The target is the endoribonuclease YbeY.

Target sequence: MRVEIDDTQSAVPVDGHVISAVRMAAEKTVDVTGFGFDVTVDVVLTDDAGIRALNREHRGRDEPTDVLSFPMLEYSRPLAPSYTEADSDGEGGLLLGSIAVSLERVGRQAGEYGHGFERELGFAVVHGMLHLLGYGHDTPDGEREMFGLQESVLGSMGLGRR

Starting minibinder sequence: MSKEERKKKRIKAALRKFLIEVGEPDVDVDNLTDEEKIKIKKLVEENIKKISVPIPLYNFLQNFKQ

This is the structural model for those sequences.
Amino acid sequence: MRVEIDDTQSAVPVDGHVISAVRMAAEKTVDVTGFGFDVTVDVVLTDDAGIRALNREHRGRDEPTDVLSFPMLEYSRPLAPSYTEADSDGEGGLLLGSIAVSLERVGRQAGEYGHGFERELGFAVVHGMLHLLGYGHDTPDGEREMFGLQESVLGSMGLGRR
Amino acid sequence: MSKEERKKKRIKAALRKFLIEVGEPDVDVDNLTDEEKIKIKKLVEENIKKISVPIPLYNFLQNFKQ
């Protein structure tokens, strides 16, 4: 698996701990779900202004959020992609798509919820990854499944709830 | 292959997929004309809310009129 991280913001300092948390959250999501393909994902680290612009341009919502997902794959059900050679990453895997994360919003949410920054960051990245893997929360059952998977992945990282 | 070259390759793969979805499968993304660049940017703006356009591709397309 390849996690390509692009830091486009300066609101929150990005060190090796931040990079490692993002990479691990993405990798553990693939491992915990048992997704059967090698993959590449792009993760863009942005601020509230940057993610608000993406939300407006791609979704028509002029408001900030903590995470947005831009999938390349279509799914008949979660983890069951429909793909062609056009979805190849050129390295024997599939292009999952991209995630945008506002580090500014993650930092605020961590403070509000009383969580460490790494846990809140991990939660946002795992959430974005599950969307790239075909999960949604349009139904109560889907929402419960995603939440359970998010907590399972965070637990595997040592970032679970106490 | 460098990190930048791998990123450019991923951007072109995403662009090929987008062009297939909007009915332009024959556009050669390695040899885009100025006319094709204008057309692609317009097609993206028209379809971005219903066809997923990954962030690296979107950012790449913002540079077409330089």

All structures and outcomes described here are computed predictions, and no binding has been measured.

## Candidate 1: I38L/S52P

In the starting binder, Ile38 in helix 2 has no stable contact with the target, while the loop residue Ser52 rests against target Pro71 and hydrogen bonds to its backbone. The candidate is inferior by the score, so the starting design remains the baseline.

Leu38 makes no lasting contact either, and Pro52 only grazes target Pro71 and Met72. Proline cannot donate a hydrogen bond, which may explain the loss, although the two edits are not tested separately.

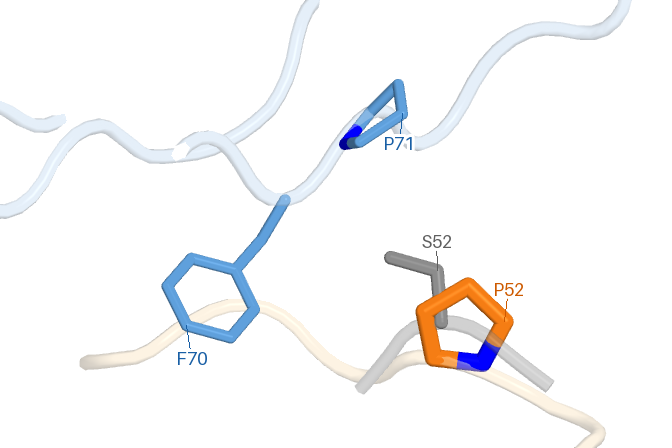
Binder edit S52P beside target Phe70 and Pro71, with the old side chain in gray, the new one in orange and target residues in blue. Throughout, dashed lines are the polar contacts of just the one model drawn; some don't hold up in repeat predictions, and the text doesn't count them.

## Candidate 2: K3N/S52Y

Binder Lys3, early in helix 1, lightly brushes target Glu4 and Ile5, and binder Ser52 bonds to the backbone of target Pro71. Predicted affinity decreases sharply, and both edits are dropped.

The binder cannot be placed reliably on the target, so its new contacts are unknown. One possibility is that tyrosine is too large for the site that serine occupies.

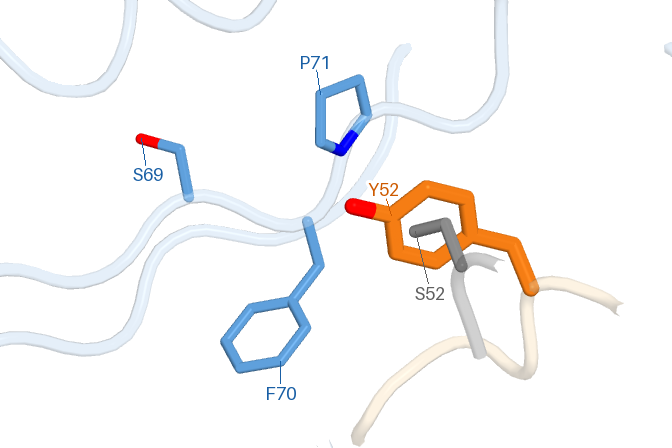
Binder edit S52Y with target Ser69, Phe70 and Pro71.

## Candidate 3: K49R/P56Y

Lys49 in binder helix 2 skims target Arg56, Glu57, His58 and Gly60, while Pro56 in binder helix 3 lies against target Asp42. The pair is computed to be favorable and becomes the baseline.

Arg49 hydrogen bonds to the backbone of target Arg56, and Tyr56 keeps the Asp42 contact. Elsewhere, binder Lys3 gains a hydrogen bond to the backbone of target Ile5, and binder Arg10 moves its salt bridge from target Asp42 to Glu4. Arginine's long reach and multiple donors plausibly suit an exposed backbone carbonyl, but either edit could supply the gain.

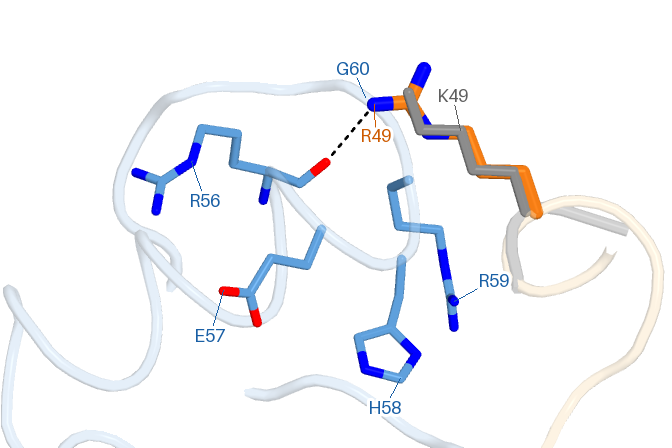
Binder edit K49R beside the target stretch from Arg56 to Gly60.

## Candidate 4: E21K/S52P

Glu21 in binder helix 1 sits near target Glu74, another negative charge, and binder Ser52 bonds to target Pro71. By the score, this candidate is inferior, and the baseline stands.

Lys21 forms a salt bridge with Glu74, while Pro52 touches Pro71 without the hydrogen bond. The new charge pairing looks helpful, so the cost more likely comes from proline.

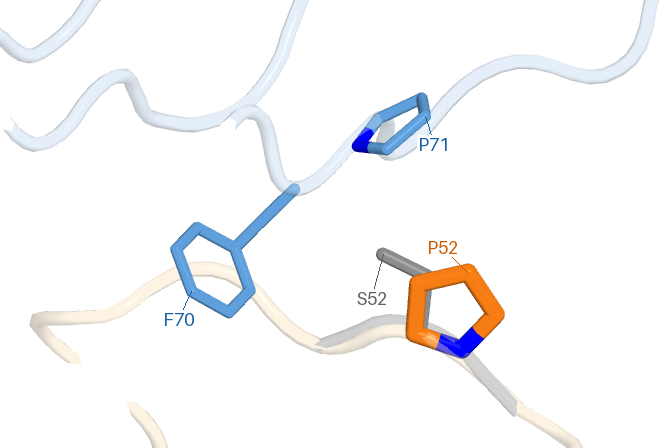
Binder edit S52P next to target Phe70 and Pro71.

## Candidate 5: K3Y/R49E

Binder Lys3 and Arg49 donate hydrogen bonds to the target backbone, at Ile5 and Arg56 respectively. Replacing them is computed to be unfavorable, and neither edit is kept.

Tyr3 makes only glancing contact with target Glu4 through Asp6. Glu49 lies against target Arg59 but forms no salt bridge, despite the opposite charge. The lost backbone bonds are a likely cause.

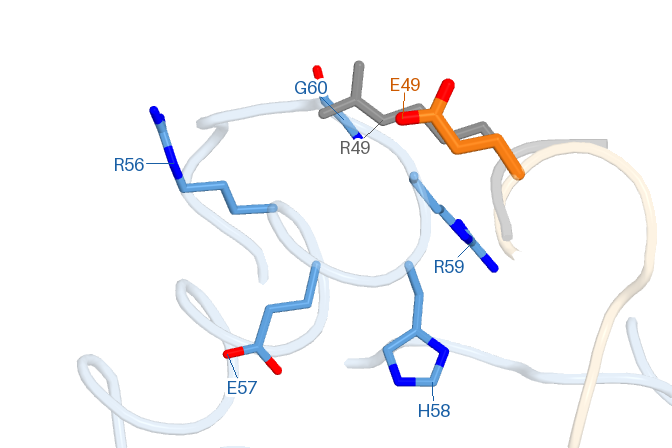
Binder edit R49E with target Arg56 through Gly60.

## Candidate 6: R49K/Y56A

Binder Arg49, bonded to target Arg56, returns to lysine, and binder Tyr56, which leans on target Asp42, shrinks to alanine. The result is far inferior by the score and is set aside.

Lys49 again only skims the target, and Ala56 has no stable partner. Since this removes both the arginine's bond and a contact that proline and tyrosine each make at position 56, the two losses may add up.

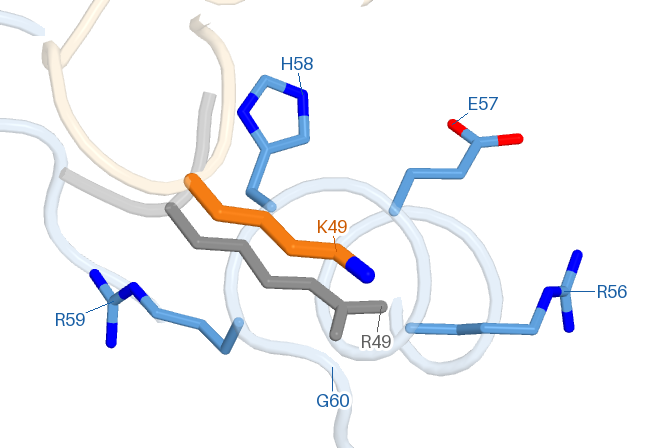
Binder edit R49K near target Arg56 through Gly60.

## Candidate 7: K17M/V53I

Lys17 in binder helix 1 lies against target Met72 and Asp87, with a hydrogen bond to the backbone of the first and a salt bridge to the second. Val53 in the binder loop brushes target His58 and Phe70. A large decrease in predicted affinity follows, leaving the baseline in place.

No reliable arrangement of the complex emerges. Methionine can reproduce neither of lysine's polar interactions, which makes K17M the likelier cause, though the bulkier Ile53 may contribute.

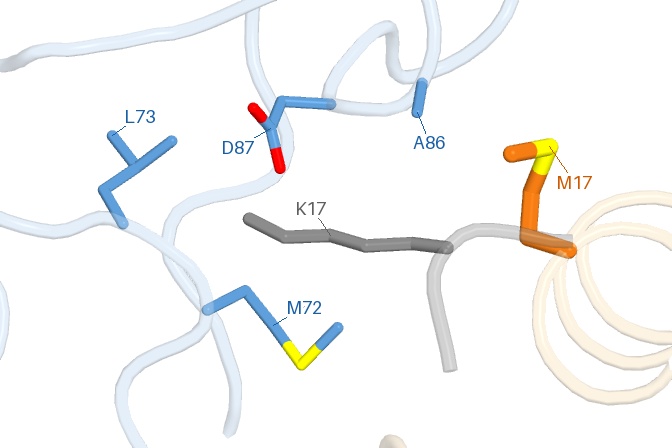
Binder edit K17M with target Met72, Leu73, Ala86 and Asp87.

## Candidate 8: K3Q/Y56F

Binder Lys3 bonds to the backbone of target Ile5, and binder Tyr56 contacts target Asp42. These edits are computed to be unfavorable and are not carried forward.

Gln3 scarcely reaches target Glu4, whereas Phe56 keeps Asp42 and adds target Leu95. Binder Arg6 and Lys7 lose their salt bridges to target Glu4 and Asp6. Weaker pairing along helix 1 could explain the result, but so could the missing tyrosine hydroxyl.

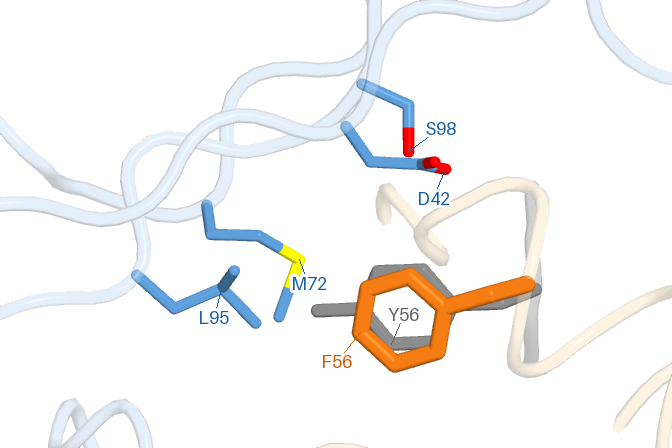
Binder edit Y56F among target Asp42, Met72, Leu95 and Ser98.

## Candidate 9: R10K/R49H

Arg10 in binder helix 1 forms a salt bridge with target Glu4 and touches target Leu95, while binder Arg49 bonds to target Arg56. Predicted affinity decreases greatly, so both arginines stay.

Lys10 keeps Leu95 but pairs with target Asp42, and His49 rests on target His58 and Arg59 without the backbone bond. Binder Lys3 and Lys7 also lose their polar contacts. The shorter side chains probably cannot match arginine's reach and bonding geometry at one or both sites.

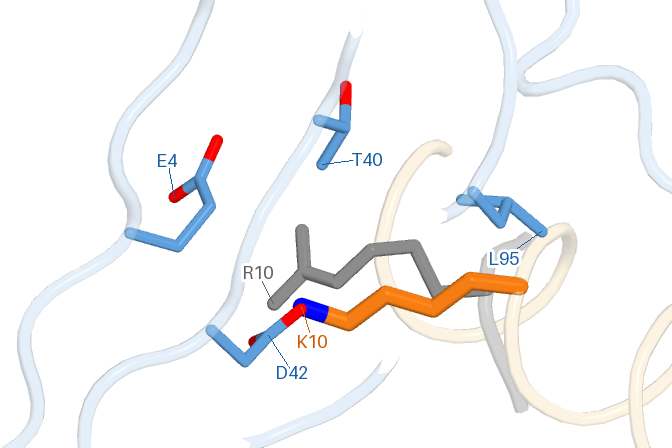
Binder edit R10K with target Glu4, Thr40, Asp42 and Leu95.

## Candidate 10: K3E/K7E

Two charges are reversed in binder helix 1, where Lys3 bonds to target Ile5 and Lys7 pairs with target Asp6. The reversal is computed to be strongly unfavorable, and the baseline is retained.

Neither glutamate finds a lasting contact. Repulsion from target Glu4 and Asp6 is a reasonable explanation, as this end of the helix faces an acidic surface.

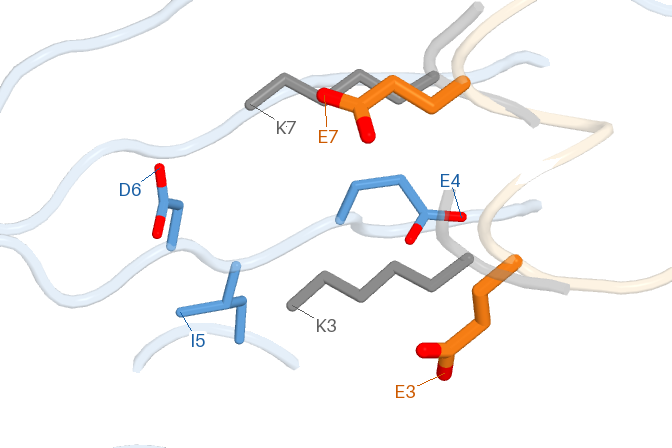
Binder edits K3E/K7E opposite target Glu4, Ile5 and Asp6.

## Candidate 11: K9Y/E21K

In binder helix 1, Lys9 has no stable target partner, and Glu21 faces the like charge of target Glu74. This candidate is superior by the score and takes over as the baseline.

Tyr9 settles against the target loop at Asp89 and Gly90, and Lys21 forms a salt bridge with Glu74. Binder Met1 now touches target Gly90 and Glu91, with a backbone hydrogen bond to the latter, while binder Lys3 and Lys7 give up their bonds. The gain plausibly combines better coverage of the loop with a repulsion turned into an attraction. It also suggests that S52P masks a benefit of E21K in candidate 4.

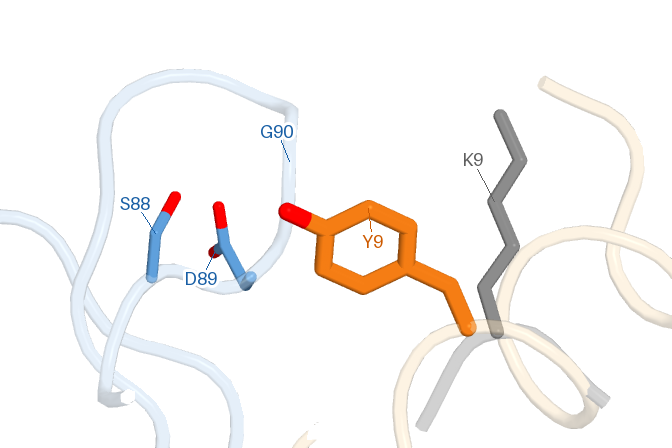
Binder edit K9Y beside target Ser88, Asp89 and Gly90.

## Candidate 12: E24L/V44F

Neither Glu24, in a binder loop, nor Val44, in binder helix 2, is in steady contact with the target. Predicted affinity increases, and both edits join the baseline.

The new side chains make no stable target contact either, but binder Ile48 gains contact with target Glu57, and binder Tyr58 with target Leu54. Direct contacts do not explain the gain; a shift in the binder's own packing is one possibility.

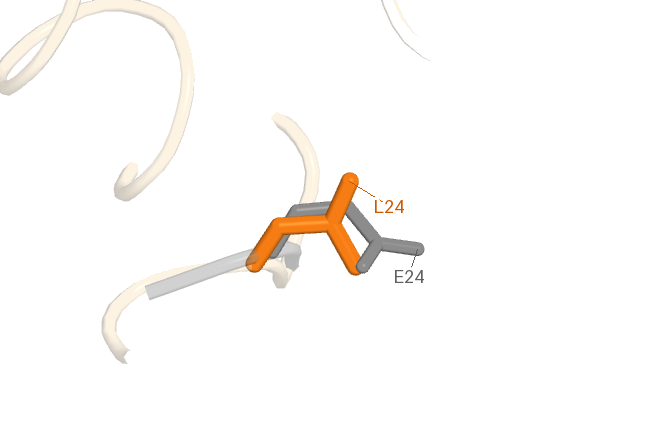
Binder edit E24L, with no target residue near enough to be drawn.

## Candidate 13: I48A/I55P

Ile48 in binder helix 2 leans on target Glu57 and His58. Ile55 in binder helix 3 nestles among target Val44, Phe70, Ser98 and Ala100, and its backbone hydrogen bonds to Ser98. The pair is inferior by the score and is discarded.

Ala48 hardly reaches its former partners. Pro55 picks up target Leu54 but loses Ala100 and the hydrogen bond, consistent with proline's lack of a backbone NH. The salt bridge from binder Lys21 to target Glu74 also disappears. Reduced packing and lost polar bonds may both matter.

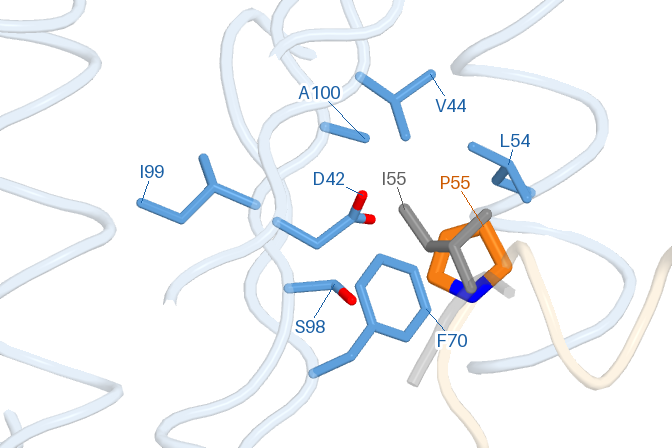
Binder edit I55P with target residues including Val44, Leu54, Phe70, Ser98 and Ala100.

## Candidate 14: Y9K/S52P

Binder Tyr9 covers target Asp89 and Gly90, and binder Ser52 bonds to target Pro71. With these edits predicted affinity decreases, so the baseline holds.

Lys9 has no lasting contact, and Pro52 merely grazes Pro71. Binder Met1 leaves the target loop as binder Lys3 and Lys7 recover their earlier bonds, suggesting that Tyr9 helps position the binder's N-terminus. Every candidate carrying S52P loses ground, though always alongside another edit.

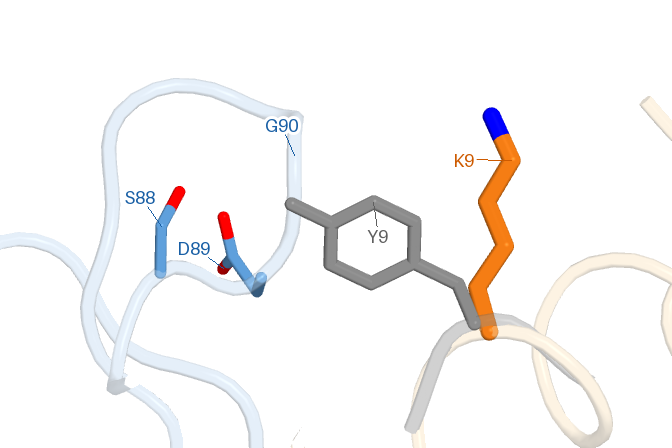
Binder edit Y9K with target Ser88, Asp89 and Gly90.

## Candidate 15: A13L/V53S

Ala13 in binder helix 1 sits just within reach of target Met72, Ala86, Ser88 and Leu95, and binder Val53 brushes target Phe70. The combination is computed to be highly unfavorable and is not adopted.

Leu13 presses on target Asp89 and Leu95, Ser53 still only brushes Phe70, and binder Met1 loses its hold on target Gly90 and Glu91. Leucine may crowd the target loop, or serine may support the binder's own loop less well than valine.

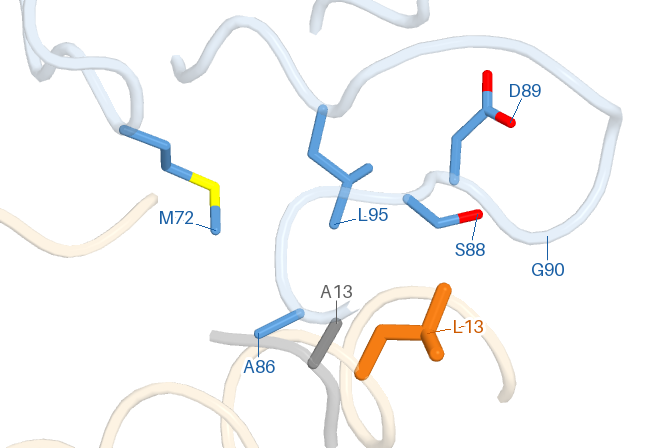
Binder edit A13L among target Met72, Ala86, Ser88, Asp89, Gly90 and Leu95.

## Candidate 16: R10W/P54F

Binder Arg10 pairs with target Glu4 and touches target Leu95, while Pro54 in the binder loop rests on target Met72 and Gly97. By the score the candidate is far inferior, and the baseline is unchanged.

Trp10 spreads over target Glu4, Thr40, Asp42 and Leu95 but cannot form a salt bridge. Phe54 retains only Met72, and binder Met1 loses its hydrogen bond to target Glu91. Aromatic bulk seems a poor substitute for arginine's charge, proline's compact rigidity, or both.

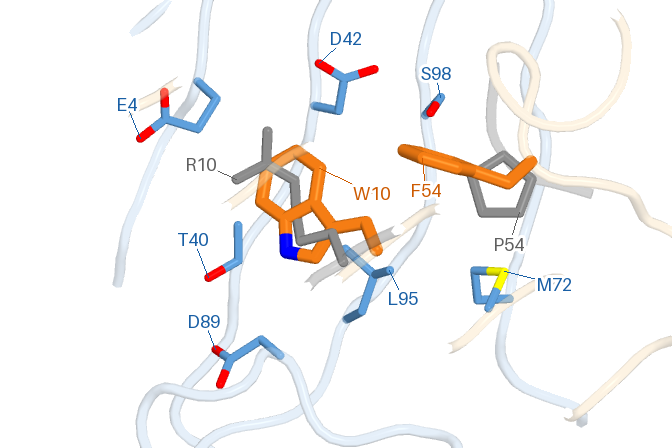
Binder edits R10W/P54F with target residues including Glu4, Thr40, Asp42, Met72 and Leu95.

## Candidate 17: K3R/V53M

In the current baseline, binder Lys3 only skims target Glu4 and Ile5, as binder Val53 does target Phe70. Predicted affinity is essentially unchanged, and the baseline is kept.

Arg3 gains a salt bridge to Glu4 and a hydrogen bond to the Ile5 backbone, while Met53 stays marginal. The added bonds bring no clear benefit, perhaps because water competes for them at the edge of the interface.

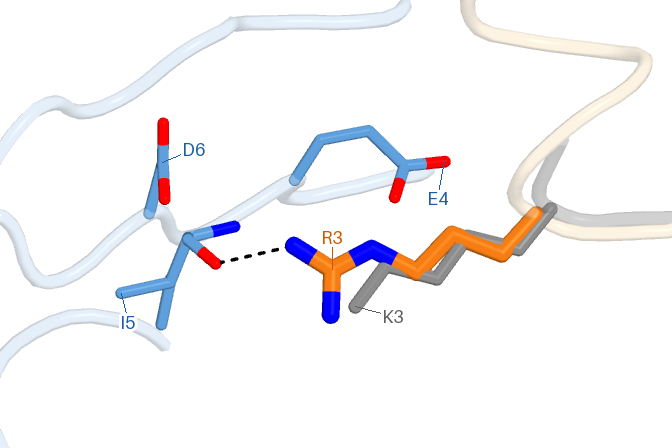
Binder edit K3R next to target Glu4, Ile5 and Asp6.

## Candidate 18: A14V/I55L

Ala14 in binder helix 1 touches target Met72, and binder Ile55 fits among target Val44, Phe70, Ser98 and Ala100. Predicted affinity decreases steeply, and neither edit is retained.

Val14 still contacts Met72. Leu55 keeps Val44, Phe70 and the backbone bond to Ser98, but trades its packing against Ser98 and Ala100 for target Leu54. Both edits are chemically mild, so the large loss suggests a strict shape requirement at one or both sites.

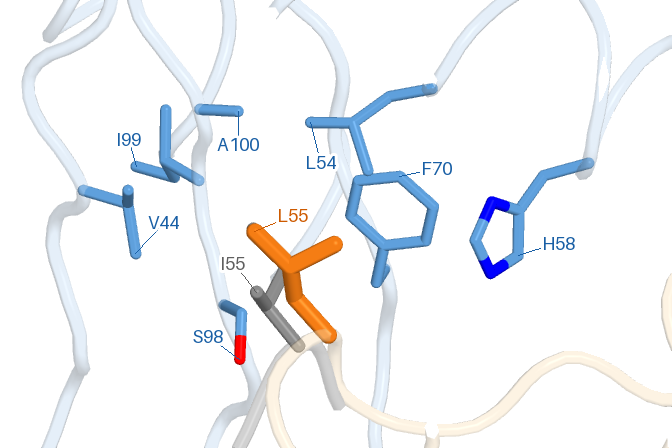
Binder edit I55L with target residues including Val44, Leu54, Phe70, Ser98 and Ala100.

## The resulting design

The best design is candidate 12, which carries K9Y/E21K/E24L/V44F/K49R/P56Y. It is far superior to the starting design by the score, and its interface is predicted with confidence.

Final sequence: MSKEERKKYRIKAALRKFLIKVGLPDVDVDNLTDEEKIKIKKLFEENIRKISVPIYLYNFLQNFKQ

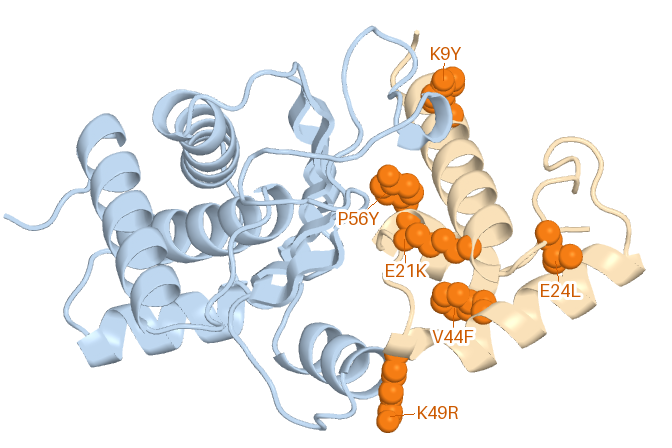
The final complex, with the target in pale blue, the binder in pale orange and side chains that differ from the start as orange spheres.

## What the target wants from a binder

Because the edits come in pairs, preferences at single positions are inferences. The predictions favor a closely fitted nonpolar center, with binder Ile55 against target Val44, Phe70 and Ala100, and compact binder Ala14 and Pro54 against target Met72. Binder Ile48 and Tyr58 cover the target helix at Glu57 and His58. Tyrosine is favored at binder position 9, over target Asp89 and Gly90, and at position 56, beside target Asp42.

Around this center, the predictions favor a positive face on binder helix 1, with Arg6 and Arg10 toward target Glu4, Lys17 toward target Asp87 and Lys21 toward target Glu74. They also favor side chains that donate hydrogen bonds to the target backbone, as binder Lys17, Arg49 and Ser52 do. Away from the interface, binder Leu24 and Phe44 are favored as a pair.

The predictions argue against acidic residues at binder positions 3, 7 and 49, proline or tyrosine at 52, loss of positive charge at 10 or 17, and added bulk at 13, 14 or 54. They also favor leaving binder Ile55 in place, even over so close a relative as leucine.